Q: What surface of the target does the binder cover?

A: The target is phage protein D from the Pseudomonas aeruginosa group. The site is a patch of beta strands beside a short helix, edged by loops, with both hydrophobic and polar side chains. All structures and binding outcomes here are computed by a model, and none is measured in the laboratory.

Q: Here is the target: MRLYGRRYRLELSKAGEYLVVEKLRVAFELTKSADSTPNQIRVRIWNLSRERIDQLLRGDFQSARLWAGYEELRLLFLADIIKIGVKREDMDWIVELECGDGDRDYHQSYVSQTLSAGTSSERLVGAALASMPNTSLGQLELPRPQRLPRARVLFGATRDVLSDLAGWQDANWSIQDGQLQILPYDRVLDDELILLSEETGMLGSPQLGDDGLTITCLLNPALRVGGQVRLESRLDWLNGDYKIVRIHYQGDALEQHWKSTVTVVNQQVRGKPGKERGDD

And here is the starting binder, a 93-residue miniprotein: GEEDEQQIKNLLAGLLQKFKRKGADKASDKEIEKESRKVLREIKKKGLKASEKDIQRFFKMASRFVFPNAPEEIFERYVRLFKKVVKEFFKEQ

Predicted complex (target, then binder):
Amino acid sequence: MRLYGRRYRLELSKAGEYLVVEKLRVAFELTKSADSTPNQIRVRIWNLSRERIDQLLRGDFQSARLWAGYEELRLLFLADIIKIGVKREDMDWIVELECGDGDRDYHQSYVSQTLSAGTSSERLVGAALASMPNTSLGQLELPRPQRLPRARVLFGATRDVLSDLAGWQDANWSIQDGQLQILPYDRVLDDELILLSEETGMLGSPQLGDDGLTITCLLNPALRVGGQVRLESRLDWLNGDYKIVRIHYQGDALEQHWKSTVTVVNQQVRGKPGKERGDD
Amino acid sequence: GEEDEQQIKNLLAGLLQKFKRKGADKASDKEIEKESRKVLREIKKKGLKASEKDIQRFFKMASRFVFPNAPEEIFERYVRLFKKVVKEFFKEQ
């Protein structure tokens, strides 16, 4: 583990213009989840120049991107900037950003469209996505072969339409790094398996909680909600492959925190419980 | 404390993993009760402290983690049998 080898790049953007931060103290905390509500991100930037603070407060910066890593940087998040604040702590001036992943499209998108009988699930998702100008298609898993038996009106807030569509597939939906993701509860992303062990940066022992098994490791931007980890711990009976349902990242360029905390569930993953769906 | 609670959760999850490998619906009531008593004795032998209600809650939690797709009646059966054994175990203490 090389704490002094950690690196980051923060980009704040508007209409083709960028503000880049690479060398100042930056701290971040974010949670990515399978929940459909926007992933929430907080960023703090110490001691930006007065000119740059003025630029941020006067500009209409709309997006934030953060890359993090060690020798190689990987995207940690892409999100909408919701709020920019400035405050003083002791002798430091701190810019605080509140961000949400896909926040504007989540709150503001609306669909009103009639789709003909025979329309595929993929086209239904496409109709919903067309109402979301800032969201691109991510990983889409629609294993149930469904075509509309009759014409259907998609009507209402796009988030509600997506929840209905995901429900048909026994899936959740979310926006991850500006990309729409739909993943059935019994599926995992078609993606690399991430090894979590003491040798690869796991910290302490896995901990079982109400919502799954929690594993803490060094900051790892390759982790993805819906992806897989392989746990190799000293607790042999817990070892195995698990689905990631939540990731908490916490980092500070100058302090000790540079970690990921993943919440995972067993790979025989939850479908809807029988009582919620019934056995109809 | 919290360290004791985590070790108890780990022991209970280990018990349930044994039944998962066998098939959650394949274990008899007697097998579930026998292994439940064994785990409770191990908890006592290790000096781990928790209330009867907390141990039952931890078992429920571990059951949901280990058997995420099992029919609700399977969960209720494991929880019921474990609760019975826990009550008997604490009455004898």

The start is our reference until a mutant beats it. Take Gly14→Ala + Ala70→Leu, in the binder's first helix and a loop. Which way does computed binding move?

A: The start has no reliably predicted placement on the target, so neither residue has known contacts. Predicted binding does not move. The mutant cannot be placed either, and the reference stays.

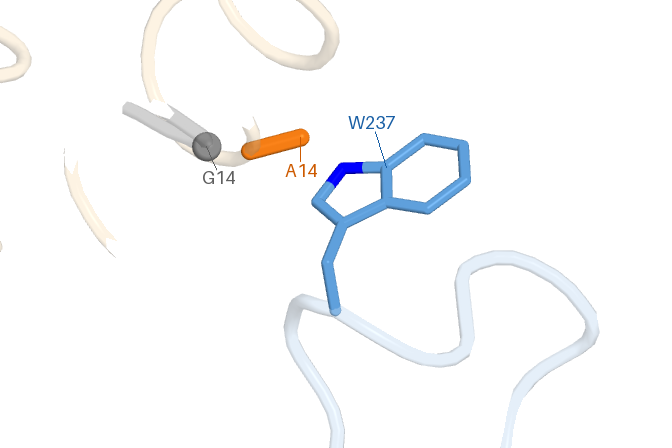
Gly14→Ala with target Trp237, showing the old side chain in gray, the new in orange and target residues in blue. Only one of the repeated predictions is pictured each time, with dashes for its possible hydrogen bonds; the text follows the consensus of the predictions, so the two can differ.

Q: I only want mutations that improve predicted binding. Does Pro68→Gly qualify?

A: Pro68 lies in the loop after the binder's third helix, also without assignable contacts. The mutation qualifies: predicted binding goes up, and this becomes the reference. The binder now has a defined position, although Gly68 makes no consistent target contact. Replacing rigid proline with flexible glycine may let the loop adopt a shape that suits docking.

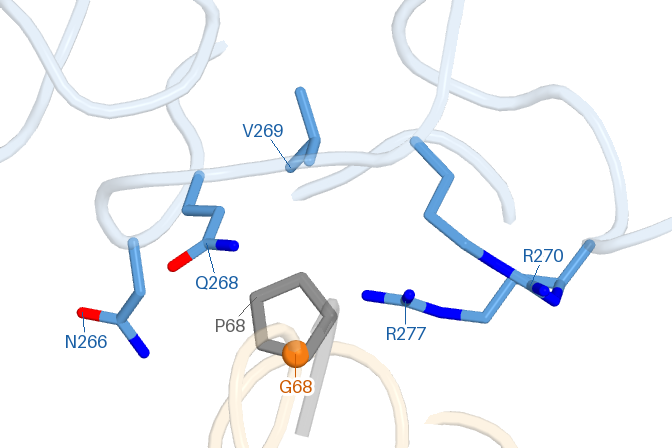
Pro68→Gly with target Asn266, Gln268, Val269, Arg270 and Arg277.

Q: Where does Arg21→Gln + Arg64→Glu land relative to the reference?

A: Arg21, in the first helix, hydrogen-bonds to the target backbone at Trp237 and Asn239. Arg64, in the third, rests against target Arg277 despite their like charges. The mutant is predicted to land below the reference, and its placement becomes uncertain. Glutamate looks a natural partner for Arg277, but any benefit may be outweighed by losing Arg21's long reach. The two effects cannot be separated.

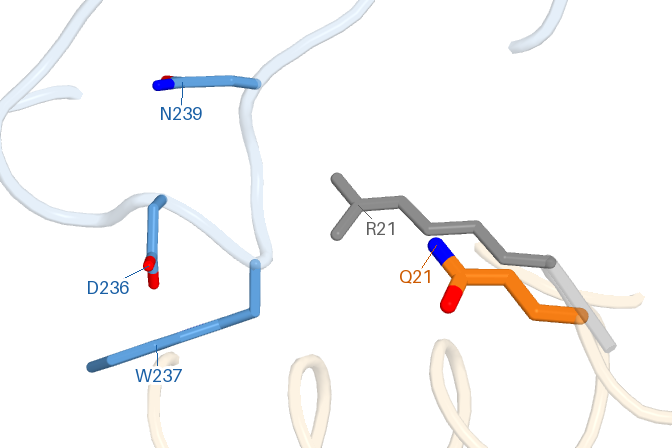
Arg21→Gln with target Asp236, Trp237 and Asn239.

Q: Suppose I claim that Gln6→Glu + Asn10→Gln is predicted to bind better than the reference. Do you agree?

A: Both are in the first helix. Gln6 lies against target Gln207 and hydrogen-bonds to the backbone of Leu208. Asn10 contacts target Leu235 and Leu238, and its own backbone hydrogen-bonds to Trp237. I disagree: predicted binding is far worse, with no dependable docking position. Glutamate lacks glutamine's hydrogen-bond donor, and a longer residue at 10 may crowd the leucines. Either could be responsible.

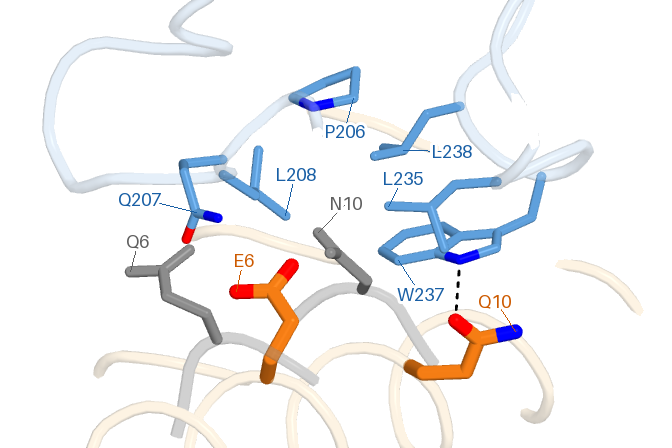
Gln6→Glu + Asn10→Gln with target Gln207, Leu208, Leu235, Trp237 and Leu238.

Q: What happens if I introduce Gly14→Ala alone?

A: Gly14 only grazes target Trp237. Predicted binding stays put, so the reference is unchanged. Ala14 now sits against that tryptophan, as do binder Asn10 and Ala13. However, Gln6 loses its bond to Leu208, Asn10 leaves Leu238, and binder Gln17 loses a hydrogen bond to target Tyr242. The gains and losses plausibly cancel.

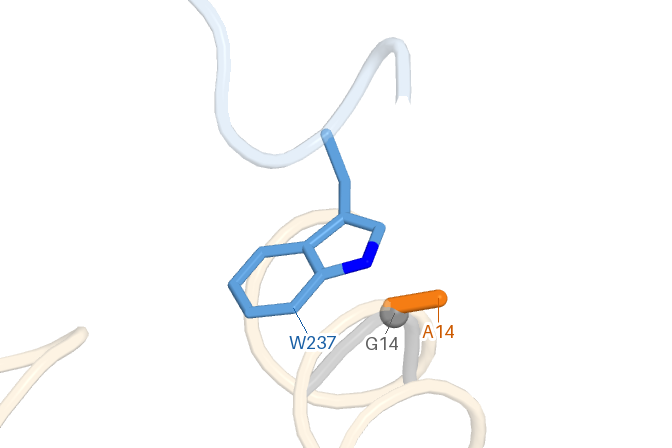
Gly14→Ala with target Trp237, the old binder overlaid on the new pose.

Q: If the binder carried Ala13→Phe, would modelled binding get stronger?

A: Ala13, in the first helix, just brushes target Leu208, Trp237 and Leu238. No, binding is predicted to weaken sharply, and the binder no longer settles in one place. The surroundings are hydrophobic, but a broad, rigid ring may not fit among them.

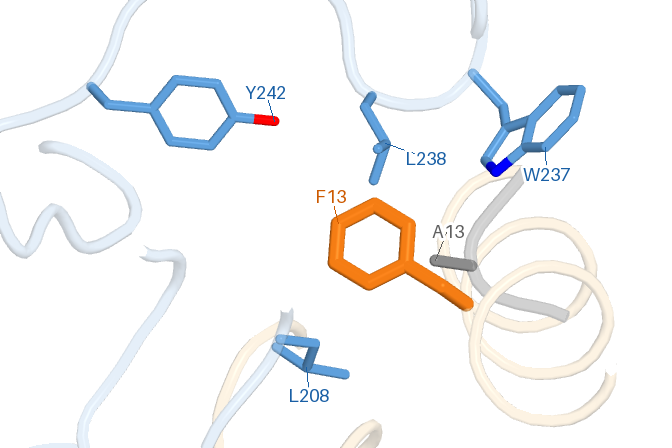
Ala13→Phe with target Leu208, Trp237, Leu238 and Tyr242.

Q: In which direction does Gln6→Phe + Gly68→Val take computed binding?

A: Gln6 has its contacts with target Gln207 and Leu208, while Gly68 has no lasting partner. Predicted binding deteriorates greatly, and the placement is again unreliable. Phenylalanine adds bulk and cannot make glutamine's hydrogen bond, while branched valine restricts the loop. Either or both may matter.

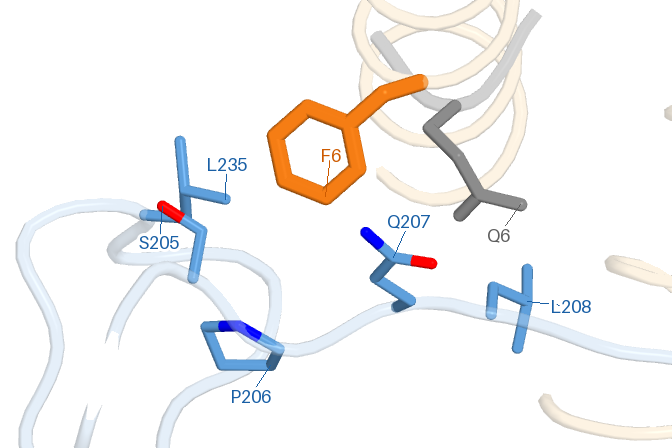
Gln6→Phe with target Pro206, Gln207, Leu208 and Leu235.

Q: Would Ala13→Met + Ala70→Leu count as an improvement?

A: Ala13 only skims its three hydrophobic neighbors, and Ala70 has no regular target contact. It counts: predicted binding rises by a large margin, making this the reference. Met13 nestles against target Leu208 and Trp237. Asn10 shifts from Leu238 to Trp237, Gln17's bond to Tyr242 is again lost, and so is Arg21's to Asn239. Flexible methionine may fill a space that phenylalanine cannot. Leu70 stays off the target, but it could affect the fold, so Met13 cannot take sole credit.

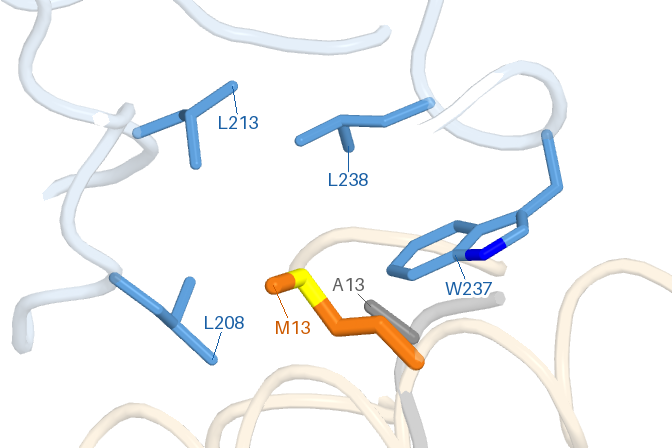
Ala13→Met with target Leu208, Leu213, Trp237 and Leu238.

Q: How does Phe65→Ser compare with the reference?

A: Phe65, in the third helix, contacts target Leu208, Gly212, Leu213, Tyr242, Val264, Val265 and Asn266. The mutant is predicted to fall far below the reference, with no trustworthy placement. Small, polar serine cannot fill this largely hydrophobic pocket, which suggests that the ring anchors the binder.

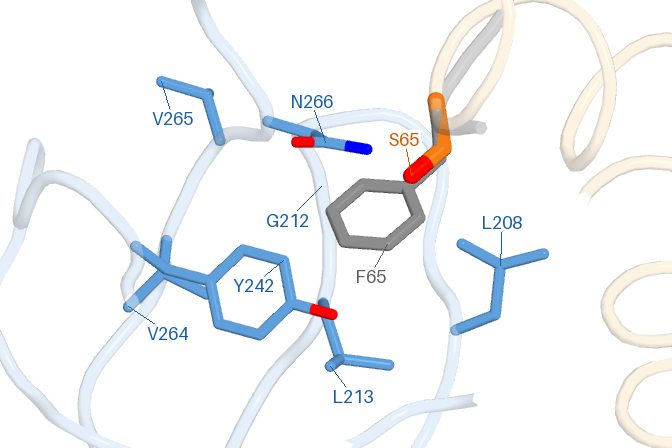
Phe65→Ser with target Leu208, Leu213, Tyr242, Val264 and Val265.

Q: Agree or disagree: Gly14→Ala improves on the present reference.

A: Gly14 still makes only glancing contact with target Trp237. I agree: the mutant is predicted to bind better and becomes the reference. Ala14 rests on the tryptophan, this time without costing contacts elsewhere. Alanine also favors a helix more than glycine does. Perhaps the binder is now seated so that the methyl group is a net gain, a reminder that a mutation's value depends on its background.

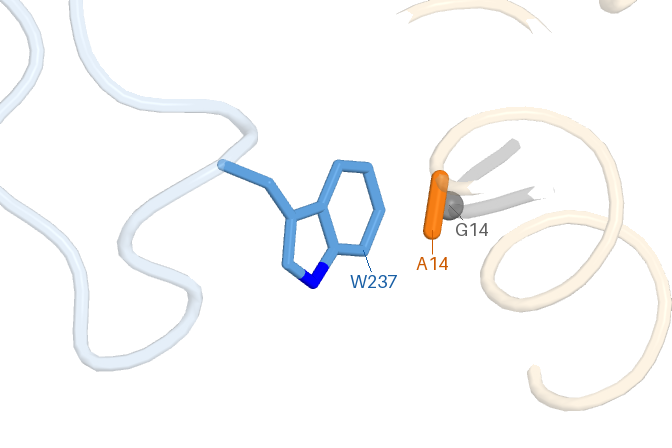
Gly14→Ala with target Trp237.

Q: What is Gln17→Val + Ser63→Ala expected to do to binding?

A: Gln17, in the first helix, hydrogen-bonds to the backbone of target Trp237. Ser63, in the third, has no persistent target contact. Predicted binding increases, and both mutations enter the reference. Val17 trades the hydrogen bond for nonpolar contact with Trp237, extending the helix's hydrophobic face. Ala63 stays clear of the target but may steady its own helix. Their shares of the gain are unknown.

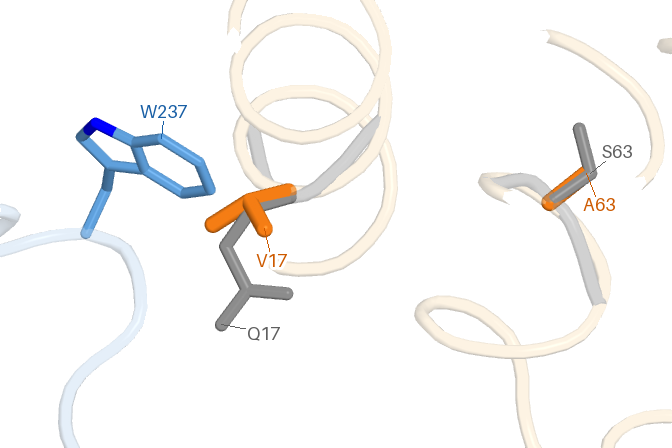
Gln17→Val + Ser63→Ala with target Trp237.

Q: Would Gln6→Glu + Ala14→Leu strengthen modelled binding?

A: Gln6 touches target Gln207 and bonds to the Leu208 backbone, while Ala14 lies on Trp237. No, predicted binding stays about the same, and the reference stands. Glu6 keeps the Gln207 contact but loses the hydrogen bond. Leu14 remains on Trp237, and binder Met13 additionally reaches target Leu213 and Leu238, which may compensate. That Glu6 is tolerated here casts suspicion on Asn10→Gln in the earlier pair, although the background differs.

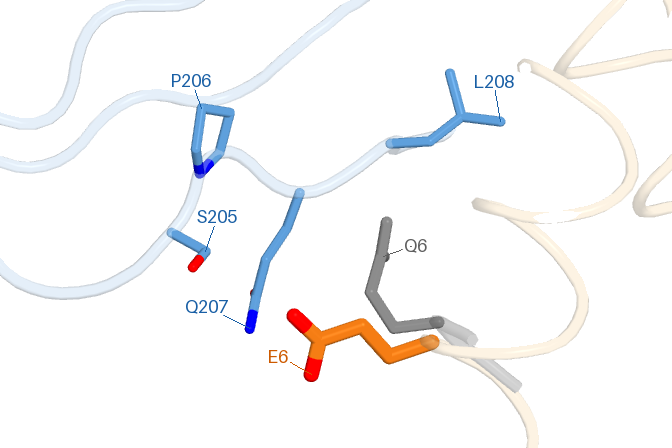
Gln6→Glu with target Ser205, Pro206, Gln207 and Leu208.

Q: Does computed binding go up or down with Arg57→Phe + Gly68→Asp?

A: Arg57, in the third helix, lightly touches target Asp210, and Gly68 here grazes target Asn266. Predicted binding goes down. Phe57 remains at the fringe of Asp210, without arginine's complementary charge. Asp68 presses against Asn266 and hydrogen-bonds to its side chain and backbone. Meanwhile binder Met61 loses Asp210, Phe65 loses Val264, and Val66 loses its backbone bond to Asn266. The new bonds may come at the price of unseating the third helix, though neither mutation is isolated.

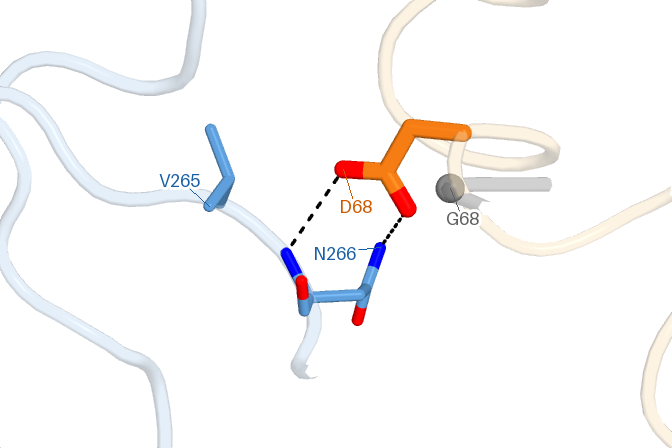
Gly68→Asp with target Val265 and Asn266.

Q: Does Ala14→Tyr + Val17→Met make the cut?

A: Both existing residues lie against target Trp237. It doesn't: predicted binding is flat. Tyr14 and Met17 contact the same tryptophan, and Met13 again reaches Leu213 and Leu238. This edge seems to have room for larger side chains without rewarding them.

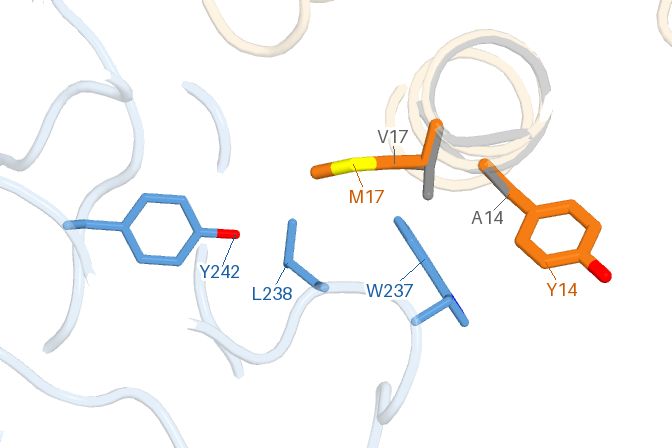
Ala14→Tyr + Val17→Met with target Trp237, Leu238 and Tyr242, the old binder overlaid on the new pose.

Q: Which design is best overall?

A: The one carrying Ala13→Met + Gly14→Ala + Gln17→Val + Ser63→Ala + Pro68→Gly + Ala70→Leu. It is predicted to bind far better than the start, with a confidently modelled interface.

Its sequence is: GEEDEQQIKNLLMALLVKFKRKGADKASDKEIEKESRKVLREIKKKGLKASEKDIQRFFKMAARFVFGNLPEEIFERYVRLFKKVVKEFFKEQ

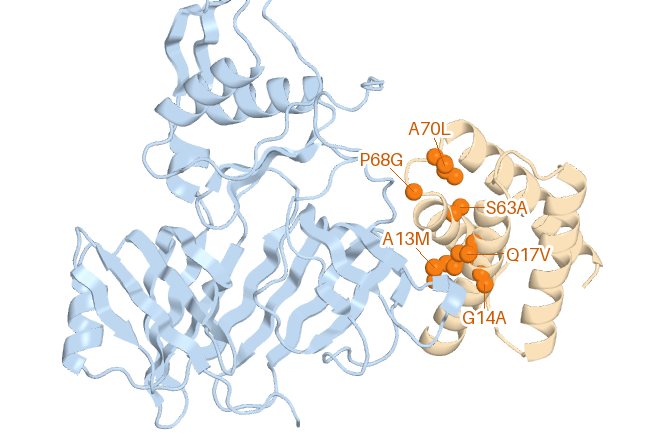
The whole final complex, with the target in pale blue, the binder in pale orange and side chains that differ from the start as orange spheres.

Q: What does this target want from a binder?

A: The predictions favor two hydrophobic contact areas. One is a large aromatic, binder Phe65, in the pocket lined by target Leu208, Leu213, Tyr242, Val264 and Val265, with binder Met61 alongside. The other is a helix face against target Trp237, with flexible methionine at 13, alanine at 14 and valine at 17, although larger residues are tolerated at those last two positions.

Polar contacts frame these areas. Binder Gln6 and Lys9 bond to the target backbone at Leu208, Arg21 at Trp237 and Asn69 at Gln268, while the backbone of binder Val66 bonds to target Asn266. The predictions also favor glycine at 68, probably for the loop's freedom.

They argue against serine at 65, phenylalanine at 13 and proline at 68. Replacing Asn10, Arg21 or Gly68 also looks risky, though that evidence comes only from paired mutations.